# Computational optimization of a nanobody against bacterial ribosomal protein uS8

The target is the bacterial small ribosomal subunit protein uS8, which binds ribosomal RNA; the sequence used may be one domain of it. The binder is a nanobody of 121 residues. Both chains are numbered sequentially, so binder positions do not follow an antibody numbering scheme.

Target sequence: MMVKDPISNFIVKLLNAGKAGKPTVLMSYSKHVAAIAEVLQKEGFLASVERKGKKPAKHLEVVIAFNEQKQSKINGVDRISKPSRRVYEQSKHLHPVMNGLGRLILSTPRGIMTDRTARKERVGGELLFKIW

Starting binder sequence: QVQLVESGGGLVQPGGSLRLSCAASGITGIVILMGWYRQAPGKQRELVARSYSNGITDYADSVKGRFTISRDNDKSTVYLQMNSLKPEDTAVYYCNIRMVDTRTNKVEESWGQGTQVTVSS

Here is the predicted structure of the unmutated complex.
Amino acid sequence: MMVKDPISNFIVKLLNAGKAGKPTVLMSYSKHVAAIAEVLQKEGFLASVERKGKKPAKHLEVVIAFNEQKQSKINGVDRISKPSRRVYEQSKHLHPVMNGLGRLILSTPRGIMTDRTARKERVGGELLFKIW
Amino acid sequence: QVQLVESGGGLVQPGGSLRLSCAASGITGIVILMGWYRQAPGKQRELVARSYSNGITDYADSVKGRFTISRDNDKSTVYLQMNSLKPEDTAVYYCNIRMVDTRTNKVEESWGQGTQVTVSS
């Protein structure tokens, strides 16, 4: 299938790996997915993000975060803005995901960030996905 | 505390085979991968093969088609089947494990003491 939505592919792989108890997701490297992964690591959903490369292609190795019961910290994902239908929002209209337990991930002129960061910096952007 | 014990090394003629084993004990986190590295005298330690817990395997180009990594999940043991051995495969072979510590969500790495493989006529 020639689906041109690497963000959807990434977050679905994370969810599925977590449900299967498999800690690692390997992806083709892209700056965009890597930036998203780094934000997810900062927010506690991922344990590590490493760029690994063999010539000529580089890969992104992502390790999911787990709780002490060995359950994935990623419980759900929801793709919002899609290549066929982009979704944008101003910072003042952003709402907490699951009472602040989840995150909305945005692409903004100042980089990839969460809803909390976007509100603090007063920037809006494209709503990429929710994760909880 | 994770401990790794390698076995199965030895002296073998070119073209021969060896099977290395690595038994892990004291696993307290979630295993990301187990694998094998090797180090010849005067050279840097290099990846030979690794097996991710999701089933993906990765091999150095120099061993593809000759070496096979496998795992025994019930006993936390990884194996390296080495066929068609060459003198350049002579090295100390080290077992490696990477895990997520679920308390801290840090990735931790442990190494065995190594087992000598010598390929010589």

All structures and binding outcomes here come from computation; none has been measured in a laboratory.

In the starting model, all three binder loops meet a mixed surface of target strands and loops. From CDR1, Ile30 rests against target Pro23, Phe66 and Lys70, and Ile32 against Pro23 and Val63. In CDR2, Tyr52 covers target Thr24, Leu26 and Glu61 and hydrogen-bonds to Glu61. The side chain of Asn54 hydrogen-bonds to the backbone of target Thr24, Ile56 lies on Leu26, and Asp58 forms a salt bridge with Lys54. Arg50 sits near target Lys52, a like charge. In CDR3, Arg98 pairs with target Glu50 and Glu61 but is also close to Lys52, while Asn105 lies on Ala65 and its side chain hydrogen-bonds to the backbone of Phe66.

Each candidate below is compared with the best design so far, which at first is this starting design.

## 1. Thr102Trp/Asn105Leu

This candidate changes two CDR3 residues, Thr102Trp/Asn105Leu, and ranks better than the starting design, so both changes are carried forward. Thr102 makes only slight contact with the target, whereas Trp102 lies against target Phe66 and Lys70. Leu105 gives up the hydrogen bond to Phe66 and rests on Asn67 and Glu68 instead. Ile30 loses Phe66 and Lys70, and the Asn54 hydrogen bond disappears. The likely gain is the larger nonpolar surface in CDR3, though the two changes are not separated.

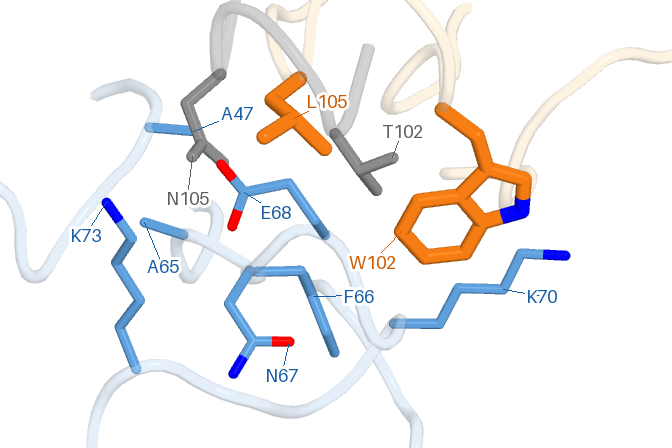
Thr102Trp/Asn105Leu, with the old side chains in gray, the new ones in orange and target residues including Phe66, Asn67, Glu68 and Lys70 in blue. Dashes in these pictures mark polar contacts in a single prediction; the description keeps to bonds found in a majority of the models.

## 2. Trp102Ile/Val107Ile

Trp102Ile/Val107Ile ranks far worse, and the best design so far stands. Before the change, Trp102 covers target Phe66 and Lys70, and Val107 touches Val63. Afterwards the model offers no reliable placement of the binder, so there are no new contacts to read. Isoleucine is smaller than tryptophan and not aromatic, which may leave Phe66 less well covered; the part played by Val107Ile is unknown.

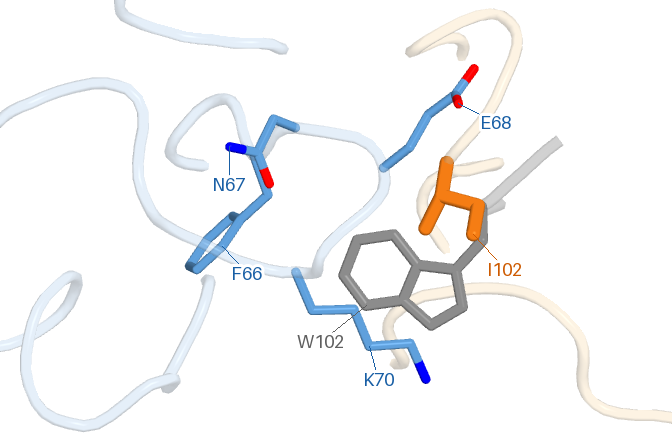
Trp102Ile beside target residues Phe66, Asn67, Glu68 and Lys70.

## 3. Arg98Gly/Leu105Gly

With Arg98Gly/Leu105Gly, two CDR3 side chains are removed. The candidate is predicted to bind far more weakly and is set aside. Arg98 had formed salt bridges with target Glu50 and Glu61, and Leu105 had rested on Asn67 and Glu68. Glycine can supply neither a charge nor a nonpolar side chain, a probable reason for the drop, but the model gives no dependable complex in which to check it.

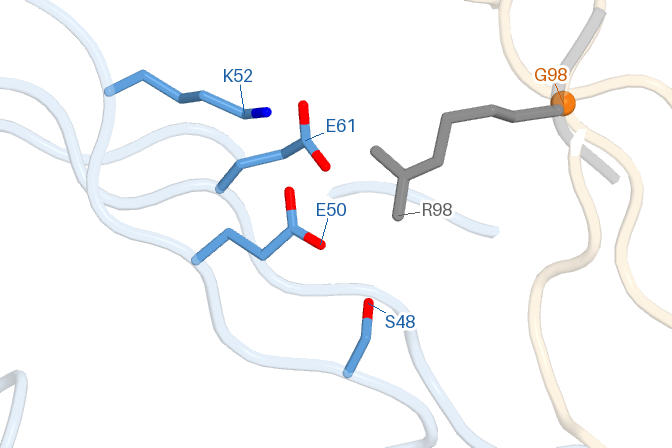
Arg98Gly laid onto the earlier design's pose, near target residues Ser48, Glu50, Lys52 and Glu61.

## 4. Arg50Asn/Val100Pro

The next candidate joins a CDR2 change to a CDR3 change, Arg50Asn/Val100Pro. It ranks far worse and is not kept. Arg50 sits near target Lys52, so losing its positive charge might have been expected to help. Val100 makes only light contact with target Val63 and Ile64. Proline restricts the backbone and may disturb the CDR3 loop, but without a trustworthy pose this remains a guess, and neither change can be singled out.

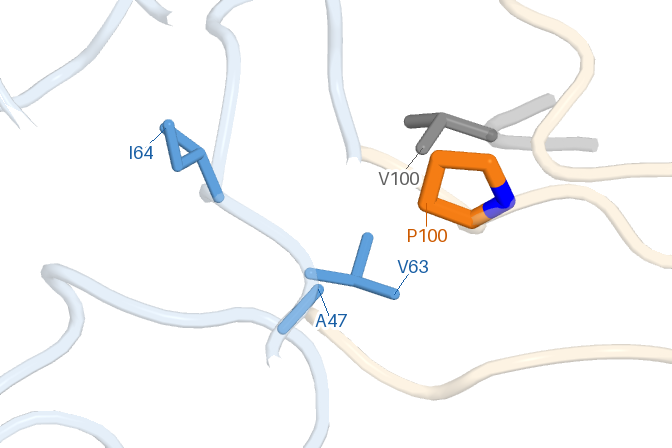
Val100Pro beside target residues Ala47, Val63 and Ile64.

## 5. Tyr52Pro/Leu105Phe

Tyr52Pro/Leu105Phe is also predicted to bind far more weakly, leaving the best design so far in place. Tyr52 had covered target Thr24, Leu26 and Glu61 and hydrogen-bonded to Glu61; proline has neither the aromatic ring nor the hydroxyl, which plausibly accounts for part of the loss. At position 105, phenylalanine is bulkier than the leucine that lay on Asn67 and Glu68. The modelled position of this candidate is too uncertain to show how either new residue sits.

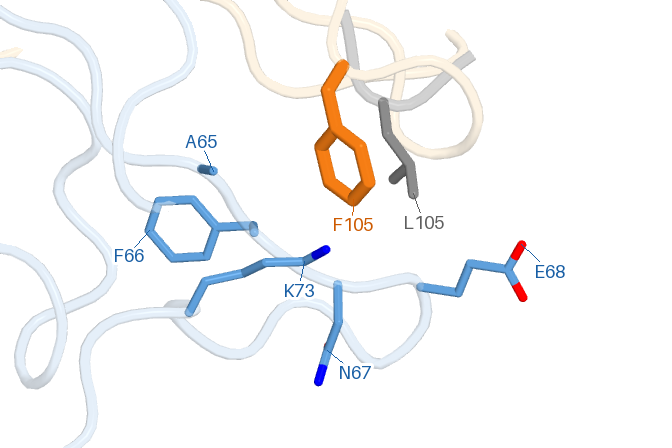
Leu105Phe near target residues Ala65, Phe66, Asn67, Glu68 and Lys73.

## 6. Leu33Tyr/Leu105Ile

Leu33Tyr/Leu105Ile ranks about level with the best design so far, which is retained. Ile105 keeps the contacts of Leu105 with target Asn67 and Glu68, as might be expected of two nonpolar side chains of equal size. In CDR1, Tyr33 grazes target Lys52 and Glu61, where Leu33 grazed Glu61 alone. Ile30 regains Phe66 and Arg98 gains a hydrogen bond to Ser48, yet these additions bring no predicted advantage.

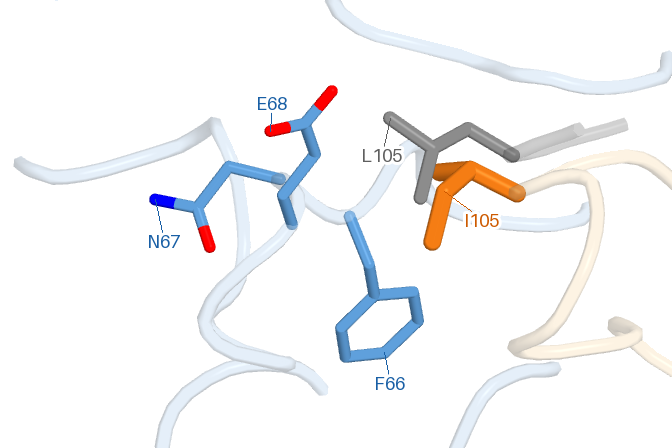
Leu105Ile beside target residues Phe66, Asn67 and Glu68.

## 7. Ser53Asp/Ile56Asp

Two acidic residues enter CDR2 in Ser53Asp/Ile56Asp. This candidate ranks better and becomes the best design so far, with both changes carried forward. Ser53 makes slight contact with target Pro23; Asp53 lies more fully against it and hydrogen-bonds to Thr24. That added polar contact is a plausible source of the gain. Asp56 stays on target Leu26, as Ile56 did, and the contacts do not show whether its charge helps.

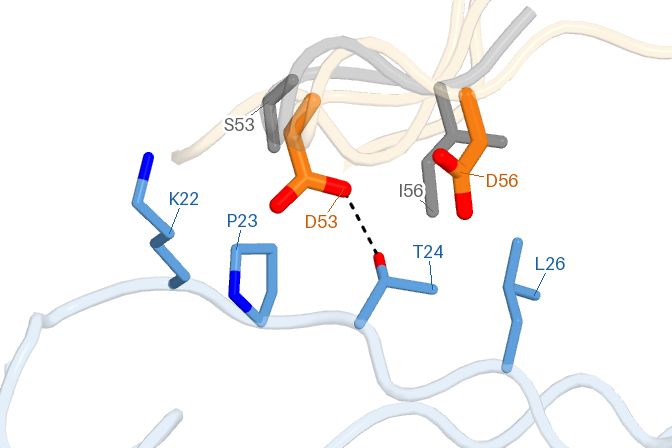
Ser53Asp/Ile56Asp near target residues Lys22, Pro23, Thr24 and Leu26.

## 8. Asp58Glu/Leu105Asn

Asp58Glu/Leu105Asn lengthens an acidic side chain in CDR2 and restores the starting asparagine in CDR3. It ranks far worse and is dropped. Asp58 has no steady target contact in the best design so far, whereas Leu105 rests on target Asn67 and Glu68. Exchanging that nonpolar side chain for a polar one may be costly, but the complex is not modelled with confidence and the two effects cannot be separated.

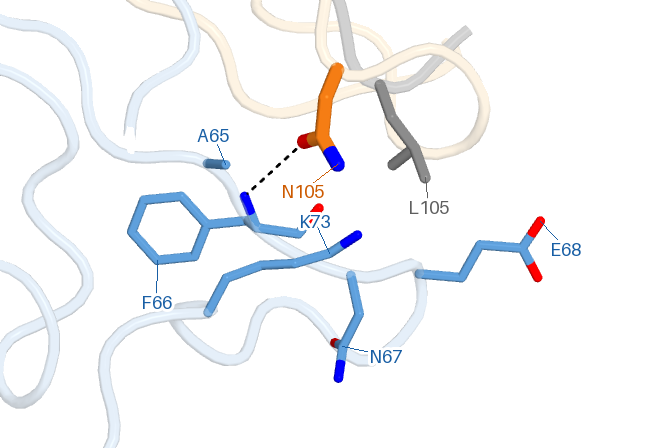
Leu105Asn near target residues Ala65, Phe66, Asn67, Glu68 and Lys73.

## 9. Leu33Asp/Asp58Glu

Here Asp58Glu appears again, now with a CDR1 change, as Leu33Asp/Asp58Glu. The candidate is predicted to bind more tightly, and it replaces the best design so far with both changes included. The contacts do not explain why. Asp33 sits near target Glu61, a like charge that would normally be unfavorable, and Arg98 loses its salt bridge with Glu50. Glu58 makes only light contact with target Gly53 and His59.

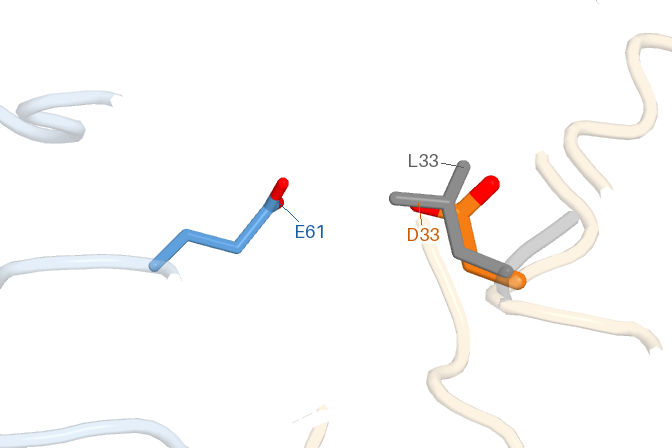
Leu33Asp beside target residue Glu61.

## 10. Asp56Ile/Trp102Val

Asp56Ile/Trp102Val restores the starting isoleucine in CDR2 and shortens a CDR3 side chain. It ranks worse and is not carried forward. Ile56 still lies on target Leu26, but Val102 reaches only Lys70, no longer Phe66, and Leu105 loses Glu68. Ile30 regains Phe66 and Lys70, and Glu58 hydrogen-bonds to His59, without offsetting the drop. Valine's smaller surface is one likely reason, although the change at position 56 may contribute.

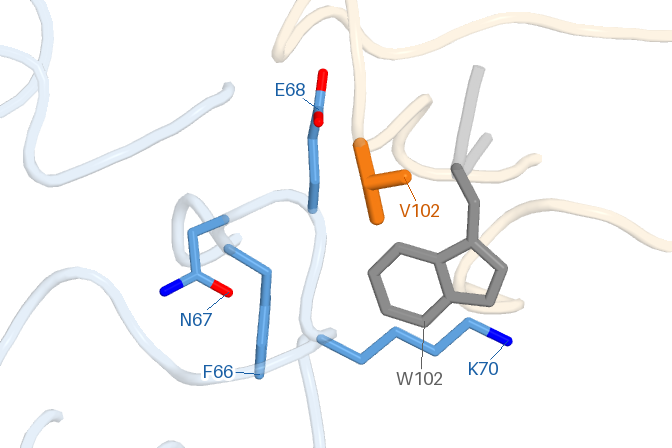
Trp102Val beside target residues Phe66, Asn67, Glu68 and Lys70.

## 11. Tyr52Phe/Glu58Ile

Tyr52Phe/Glu58Ile gives a candidate that ranks worse, so the best design so far is unchanged. Phe52 still covers target Thr24, Leu26 and Glu61 but cannot make the hydrogen bond to Glu61, since it lacks the hydroxyl; this loss may matter. Ile58 lies against His59. Arg50 gains a salt bridge with Glu61 and Arg98 one with Glu50, so the ranking falls despite new charge pairs.

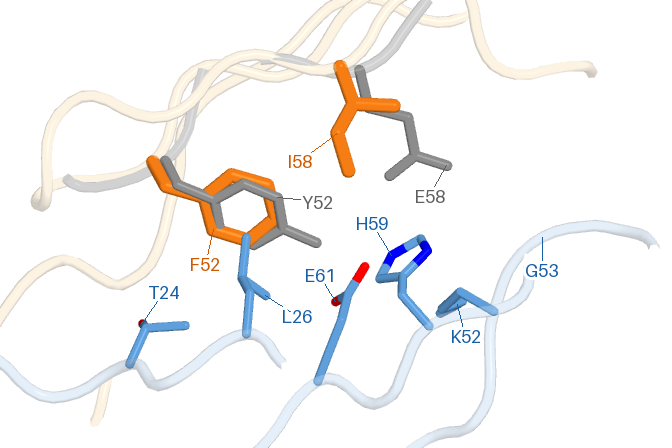
Tyr52Phe/Glu58Ile near target residues Thr24, Leu26, Lys52, Gly53, His59 and Glu61.

## 12. Asp56Glu/Trp102Asn

Asp56Glu/Trp102Asn is predicted to bind far more weakly and is rejected. Glu56 keeps the contact with target Leu26. Asn102, by contrast, only brushes Asn67, Glu68 and Lys70, and Leu105 loses both Asn67 and Glu68. Ile32 also loses Pro23. Ile30 gains Phe66 and Lys70, and the Asn54 hydrogen bond to the Thr24 backbone returns. A small polar side chain is probably a poor substitute for tryptophan beside Phe66.

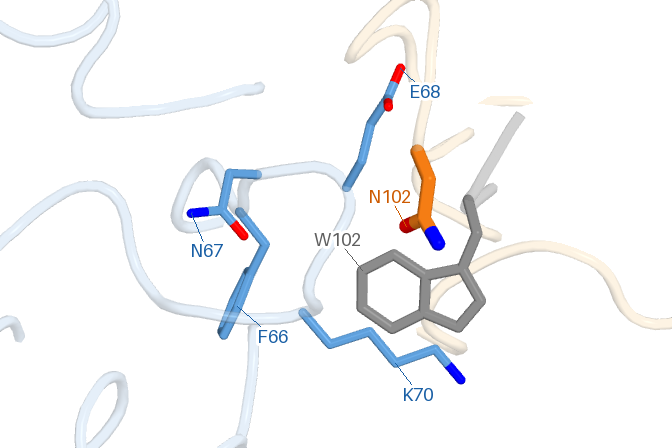
Trp102Asn beside target residues Phe66, Asn67, Glu68 and Lys70.

## 13. Tyr52Phe/Trp102Ile

Two changes seen earlier in other pairs meet in Tyr52Phe/Trp102Ile. The result ranks far worse, and the best design so far holds. The changes put at risk the Tyr52 hydrogen bond to target Glu61 and the tryptophan cover over Phe66 and Lys70. Losing a hydroxyl and a large aromatic surface together could explain the fall, but the modelled complex is too unsure to confirm it.

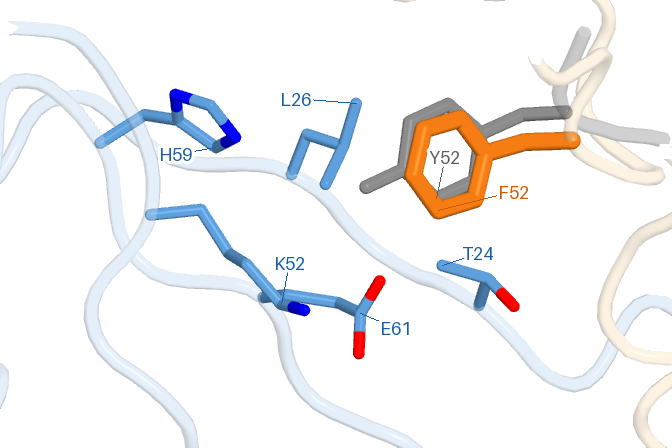
Tyr52Phe near target residues Thr24, Leu26, Lys52, His59 and Glu61.

## 14. Ile32Arg/Trp102Phe

Ile32Arg/Trp102Phe puts a positive charge in CDR1 and a smaller aromatic ring in CDR3. It ranks far worse and is discarded. Ile32 had rested on target Pro23 and Val63, both nonpolar, and a charged arginine is likely to suit them poorly. Phe102 keeps aromatic character but is smaller than tryptophan. No firm pose emerges, so the share of each change stays open.

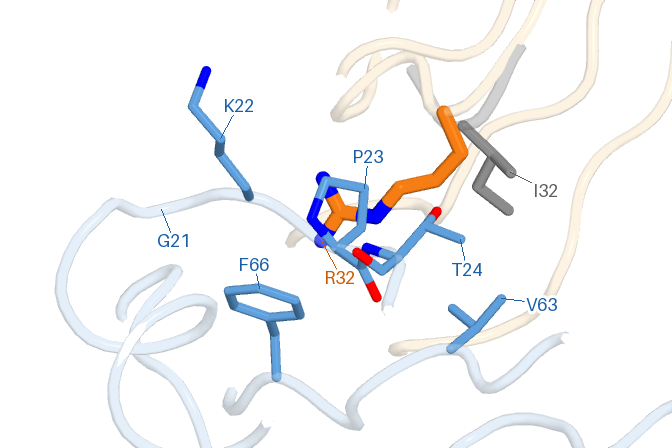
Ile32Arg laid onto the earlier design's pose, near target residues Gly21, Lys22, Pro23, Thr24, Val63 and Phe66.

## 15. Asp56Asn/Leu105Thr

Asp56Asn/Leu105Thr removes a charge in CDR2 and a nonpolar side chain in CDR3. The candidate is predicted to bind far more weakly and is not adopted. Asn56 remains on target Leu26. Thr105 makes only faint contact with Ala47, Phe66 and Asn67, while Trp102 loses Phe66, Val107 loses Val63 and Ile32 loses Pro23. The smaller, more polar threonine may hold this edge of the interface less well, though the lost charge at position 56 cannot be excluded.

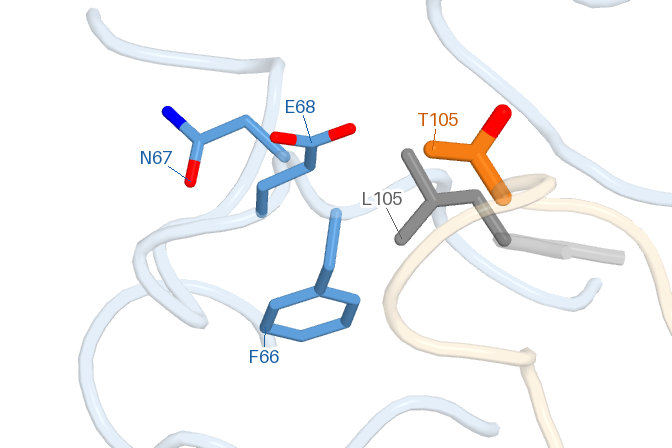
Leu105Thr beside target residues Phe66, Asn67 and Glu68.

## Overall best design

The best design overall is the Leu33Asp/Asp58Glu candidate, which also carries Ser53Asp, Ile56Asp, Thr102Trp and Asn105Leu. It ranks far better than the starting design, and its interface is modelled with confidence.

Final binder sequence: QVQLVESGGGLVQPGGSLRLSCAASGITGIVIDMGWYRQAPGKQRELVARSYDNGDTEYADSVKGRFTISRDNDKSTVYLQMNSLKPEDTAVYYCNIRMVDWRTLKVEESWGQGTQVTVSS

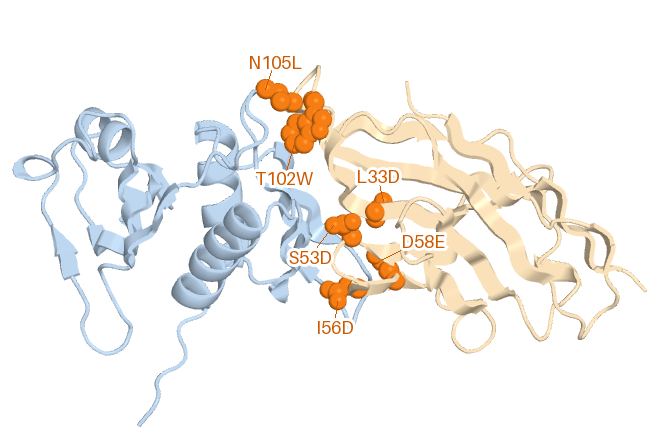
The whole final complex, with the target in pale blue, the binder in pale orange and the side chains that differ from the start as orange spheres.

## What this target wants from a binder

The predictions favor a large aromatic side chain at binder position 102, over target Phe66 and Lys70. Every replacement tried for Trp102 (isoleucine, valine, asparagine and phenylalanine) is smaller and ranks lower, though always alongside a second change. Position 105, facing target Asn67 and Glu68, favors a mid-sized nonpolar residue: leucine and isoleucine appear interchangeable, while candidates with glycine, asparagine, threonine or the bulkier phenylalanine fall far behind, again in pairs.

Tyrosine suits position 52, where it combines broad contact with a hydrogen bond to target Glu61; candidates with phenylalanine or proline there rank lower. Ile32 offers a nonpolar match to Pro23 and Val63, and the one candidate with arginine in its place does far worse. Arg98 is best kept for its salt bridge with Glu61, although its only replacement was tested together with a change at 105.

Acidic residues at positions 33, 53, 56 and 58 belong to the best design, but they arrived in pairs, and only Asp53 shows a clear new contact, with target Thr24. At position 56, isoleucine, glutamate and asparagine all appear in lower-ranked candidates, each with a change at 102 or 105, so the preference for aspartate is tentative. The main things to avoid are shrinking Trp102, placing polar side chains at 105, and putting charge against the nonpolar patch of Pro23 and Val63.